# Mutating a minibinder against a Panacea domain protein

The target is a Panacea domain-containing protein from Lactobacillaceae.

Target sequence: MTYSALKIVNWLRVRNNAELRLDLNAEELTQMKAMKLLYYIQAASLAVTGRRLFASDIVASKYGPVVTEVKKHYQNKRGIVGDITIDQRAVQDYKELQSDQMAADIIGSVYDLYGHRSAYDLLESIQSEALWENIDLGQVISAEDMRSYYSEIFVLDEKTKQYI

Starting minibinder: MDPFEIVREIQRKAVEALRRKGSLKEVIEEVREAEKRTKGERVEDLKLLLLIFRSRQLIGDMRKAGMDPEEVDELRRAFKRLFRRLSKR

All structures and changes in binding described here were predicted by computer, not measured.

## 1. D45L and K47S

Both mutations lay in binder helix 3, where D45 rested against target Y114 and formed a salt bridge with R117, and K47 touched target I153. Predicted binding was much weaker. The variant could not be placed reliably on the target. Leucine cannot pair with arginine, so the missing salt bridge was a plausible cause, though K47S may have contributed.

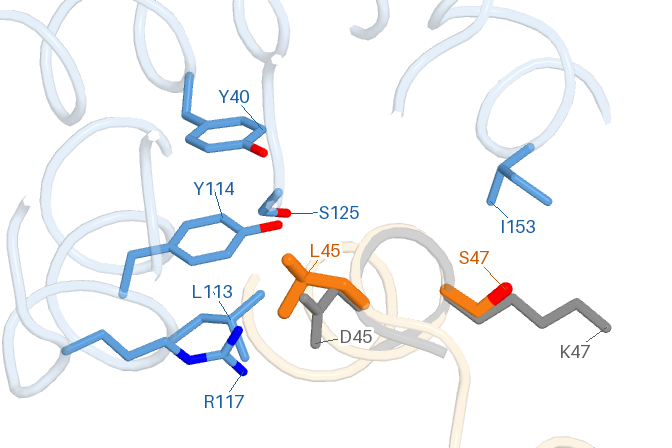
D45L and K47S overlaid on the earlier pose near target Y114, R117 and I153, with old side chains gray, new ones orange and target residues blue. These views use one predicted model apiece and draw its polar contacts as dashes; a bond that most other predictions lack is treated as absent in the text.

## 2. E44D and R76E

Neither E44, in a binder loop, nor R76, in helix 4, had a lasting contact with the target. The variant scored far below the starting design. Its binding position was uncertain, and the original contacts offered no explanation.

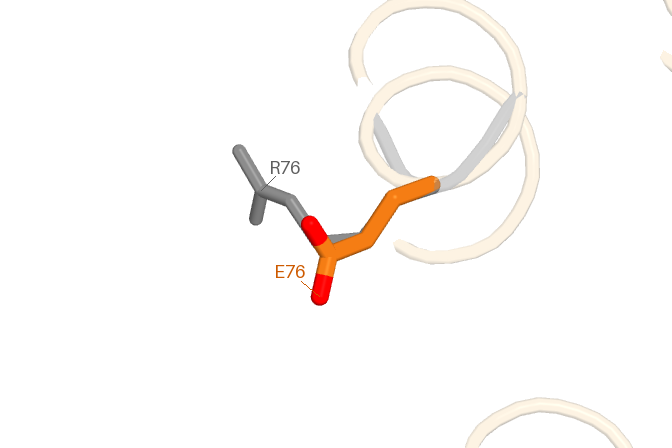
R76E overlaid on the earlier pose, with no target residue near enough to draw.

## 3. K47L and F53Q

In helix 3, K47 touched target I153, while F53 nestled among target V48, M102, D105 and I106. The modelled interaction got much weaker, and no dependable complex emerged. Polar glutamine probably suited this largely hydrophobic patch less well than an aromatic ring, although the mutations were not separated.

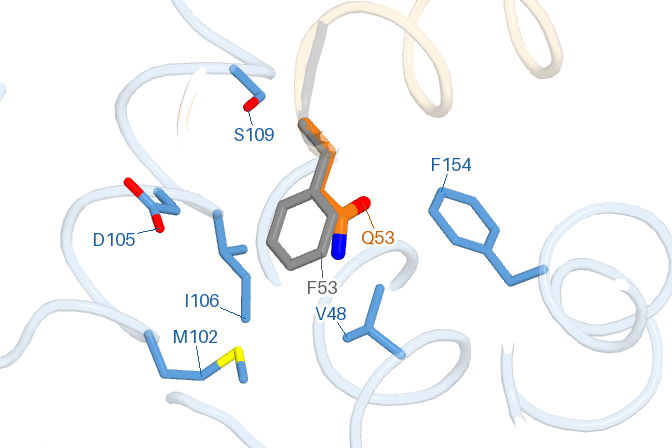
F53Q overlaid on the earlier pose beside target V48, M102, D105 and I106.

## 4. K47G and L48H

These helix 3 neighbours, K47 and L48, lay against target I153 and L113 respectively. The pair was predicted to diminish binding sharply, leaving the binder's placement unresolved. Histidine may have been too polar a partner for target L113, and glycine removed the side chain that had reached I153.

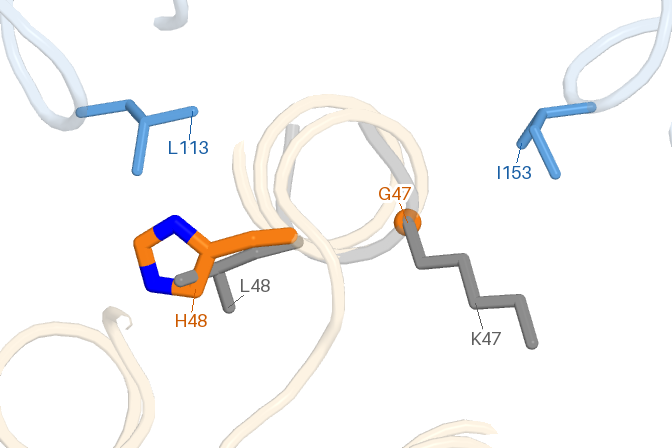
L48H and K47G overlaid on the earlier pose with target L113 and I153.

## 5. D45W and R56N

Both original residues formed salt bridges from helix 3: D45 with target R117, and R56 with target D112. D45 also touched target Y114, and R56 ran along target D105, G108 and S109. The variant was expected to be a far weaker binder and had no trustworthy docked structure. Neutralizing both charges likely removed useful electrostatic anchors.

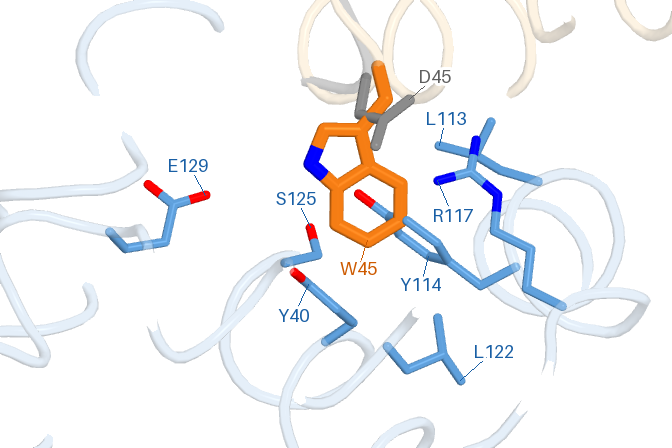
D45W overlaid on the earlier pose near target L113, Y114 and R117.

## 6. L50W and S87T

L50 in helix 3 contacted target F154, and S87 in the binder's tail only grazed target L113 and R117. Predicted binding was stronger, and this variant became the working design.

W50 reached both F154 and L156 on the target, and T87 formed a hydrogen bond with R117. The binder also shifted, bringing its R8 against target Y163 and its I52 against target D112. The larger ring plausibly covered more hydrophobic surface, but the new hydrogen bond and the shift could also have helped.

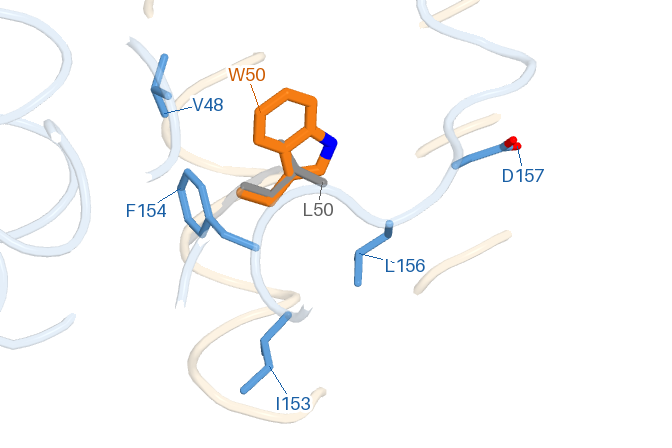
L50W beside target I153, F154 and L156.

## 7. K47Y and R56H

In the shifted pose, K47 had no regular target partner, while R56 still bridged to target D112 and lay along D105, G108 and S109. This helix 3 variant scored far below the working design, and its position on the target was unclear. Histidine, like asparagine earlier, is shorter than arginine and mostly uncharged, so it probably served the acidic patch poorly. A cost from K47Y could not be excluded.

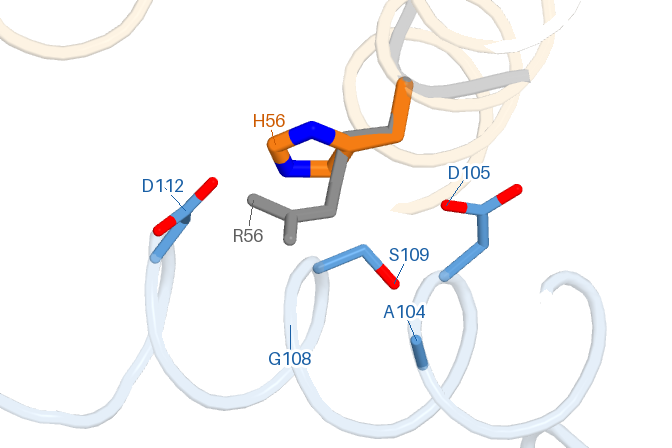
R56H overlaid on the earlier pose near target D105, S109 and D112.

## 8. F4Y and Q11M

In binder helix 1, F4 brushed target L156 and Q11 made no persistent contact. The modelled interaction got stronger, and both mutations were carried forward.

Neither new residue held a steady contact in this structure. Binder V15, however, settled against target Y163 as R8 left it. A small adjustment of helix 1 may have helped, but the contacts did not single out either mutation.

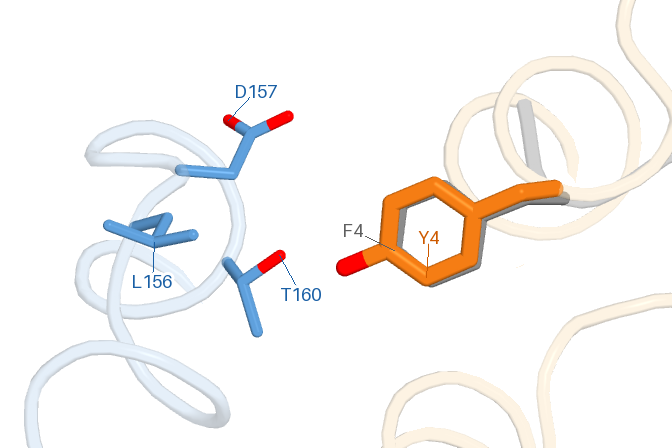
F4Y near target L156, D157 and T160.

## 9. F83H and T87S

F83 in helix 4 had no stable target contact, and T87 in the tail was hydrogen-bonded to target R117. The pair was predicted to boost binding and joined the working design.

H83 likewise found no partner, and the restored serine kept the hydrogen bond, so threonine's methyl group was apparently dispensable. The gain itself had no evident source in the contacts.

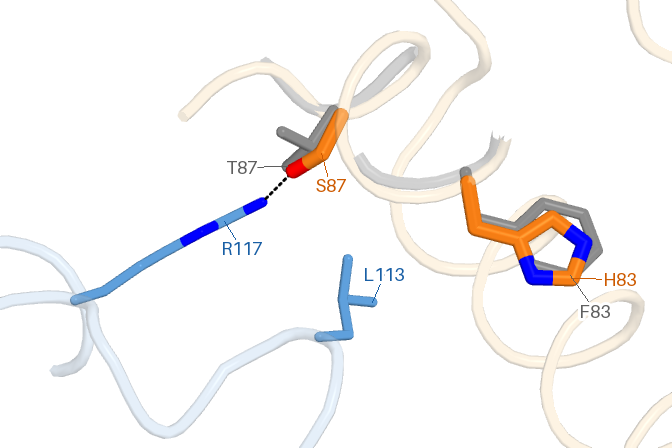
T87S and F83H with target L113 and R117.

## 10. L49V and S87E

L49 in helix 3 sat among target S109, V110, L113 and F154, while S87 bonded to target R117. Predicted binding was much weaker.

V49 touched target Y114 but no longer reached V110 or F154. Binder I52 lost target L113, and R56 lost a salt bridge to target D105. E87 gained a salt bridge with target R117, a hydrogen bond to H116 and contact with L113. Shorter valine probably underfilled the hydrophobic site, a loss those additions did not repay, though glutamate may itself have disturbed the fit.

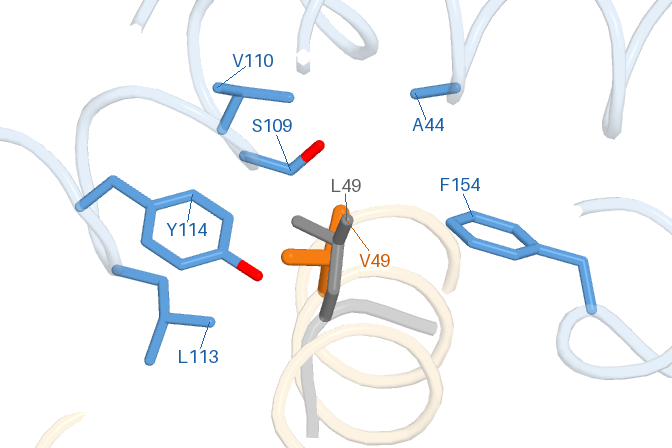
L49V among target S109, V110, L113, Y114 and F154.

## 11. Q57M and R85Q

Q57 in helix 3 leaned on target D105, whereas R85 in helix 4 had no consistent partner. The variant scored below the working design.

M57 only skimmed target Q101, D105 and Y163, and Q85 remained unengaged, although binder L58 gained contact with Y163. Glutamine's polar amide may have been a better neighbour for the aspartate than methionine was.

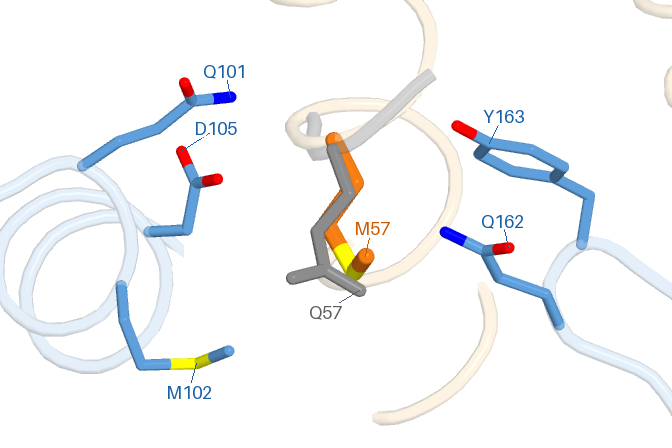
Q57M near target Q101, D105 and Y163.

## 12. Y4H and K47G

In the working design, Y4 of helix 1 had come to rest on target D157, and K47 of helix 3 still lacked a partner. The variant was expected to be a much weaker binder.

Neither H4 nor G47 engaged the target. Binder S87 lost its hydrogen bond to target R117, while W50 regained target L156. The smaller histidine may have given helix 1 less support, with any effect of glycine still unresolved.

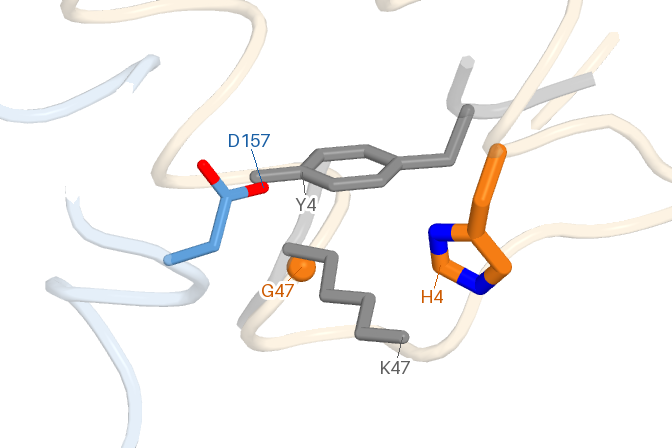
Y4H and K47G, with target D157.

## 13. R12K and K88A

R12 in helix 1 lay against target Y163, and K88 in the tail had marginal contact with target R117. Predicted binding was essentially unchanged, and the mutations were not retained.

K12 just reached target I164, and A88 stayed at the fringe of R117. Neither original side chain appeared essential.

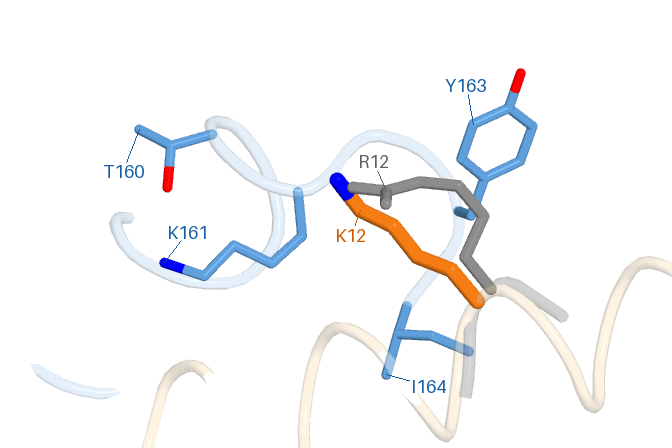
R12K near target Y163 and I164.

## 14. F53H and Q57Y

In helix 3, F53 occupied the target patch of V48, M102, D105 and I106, with Q57 alongside on D105. The modelled interaction got far weaker.

H53 kept target V48 and D105 and gained a backbone hydrogen bond with S109, but lost M102 and I106. Y57 touched target M102, D105 and Y163, while binder R56 stopped packing against D105. Together with the F53Q variant, this suggested that position 53 needed a hydrophobic side chain, though neither test changed it alone.

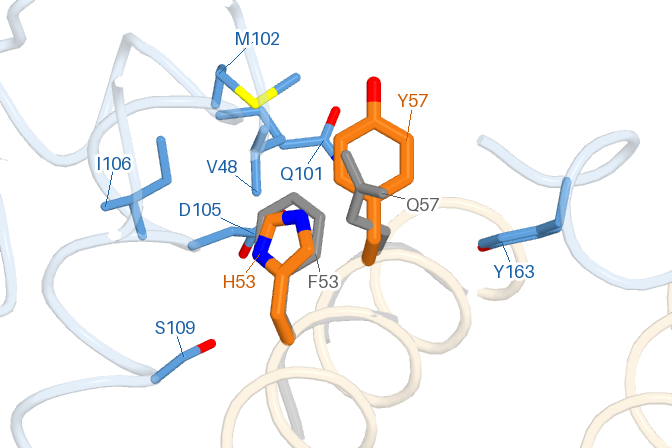
F53H and Q57Y near target V48, M102, D105, I106 and Y163.

## 15. R8V and K47G

R8 in helix 1 formed a hydrogen bond with target T160, and K47 in helix 3 had no steady contact. The variant scored about level with the working design, which was kept.

V8 packed against target T160, perhaps substituting for the hydrogen bond, and G47 made no contact. Glycine's apparent tolerance here pointed to Y4H as the likelier liability in variant 12, and more tentatively to L48H in variant 4, which preceded the shift in pose.

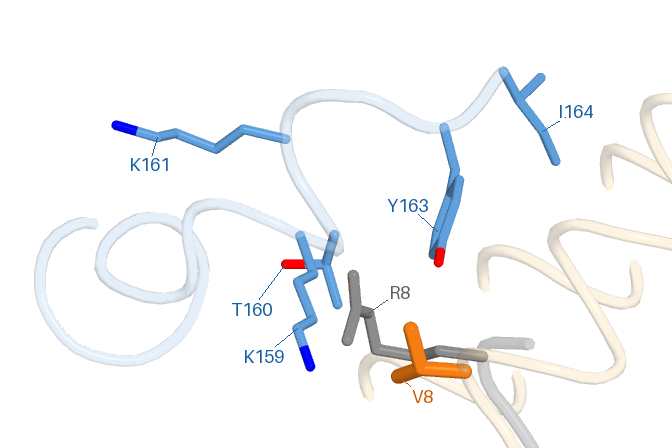
R8V near target T160, Y163 and I164.

## The resulting design

Variant 9 was the best overall. It carried F4Y, Q11M, L50W and F83H, scored far above the starting design and had a confidently predicted interface.

Final sequence: MDPYEIVREIMRKAVEALRRKGSLKEVIEEVREAEKRTKGERVEDLKLLWLIFRSRQLIGDMRKAGMDPEEVDELRRAFKRLHRRLSKR

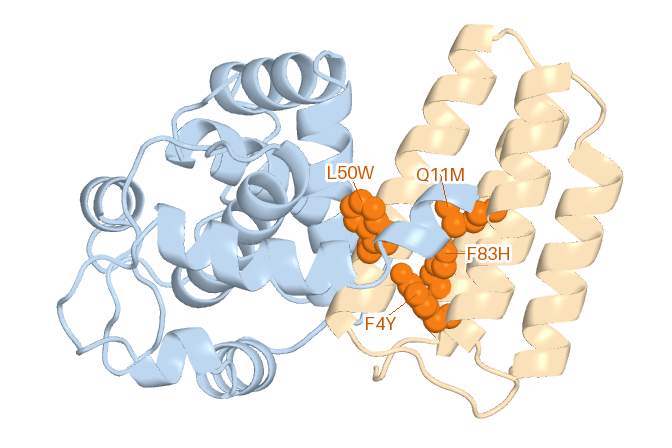
The final complex, with the target pale blue, the binder pale orange and side chains that differ from the start as orange spheres.

## What the target wants

The predictions favored a hydrophobic face on binder helix 3. L46 and W50 covered target F154, L48 and I52 met target L113, L49 reached target V110 and F154, and F53 fitted against target V48, M102 and I106. Complementary charges flanked this face, with an acid at binder position 45 for target R117 and arginine at 56 for target D105 and D112.

At the edges, the favored design placed polar binder Q57, K64 and S87 against target D105, Q101 and R117 respectively. Helix 1 added Y4 on target D157, and hydrophobic M11 and V15 on target I164. Binder positions 8, 12, 47 and 88 appeared more forgiving in this pose.

Because mutations came in pairs, individual preferences remain inferences. The predictions argued against neutralizing binder positions 45 and 56, putting polar residues at 48 or 53, and shrinking 4 or 49. New polar contacts did not rescue variants that gave up central hydrophobic packing.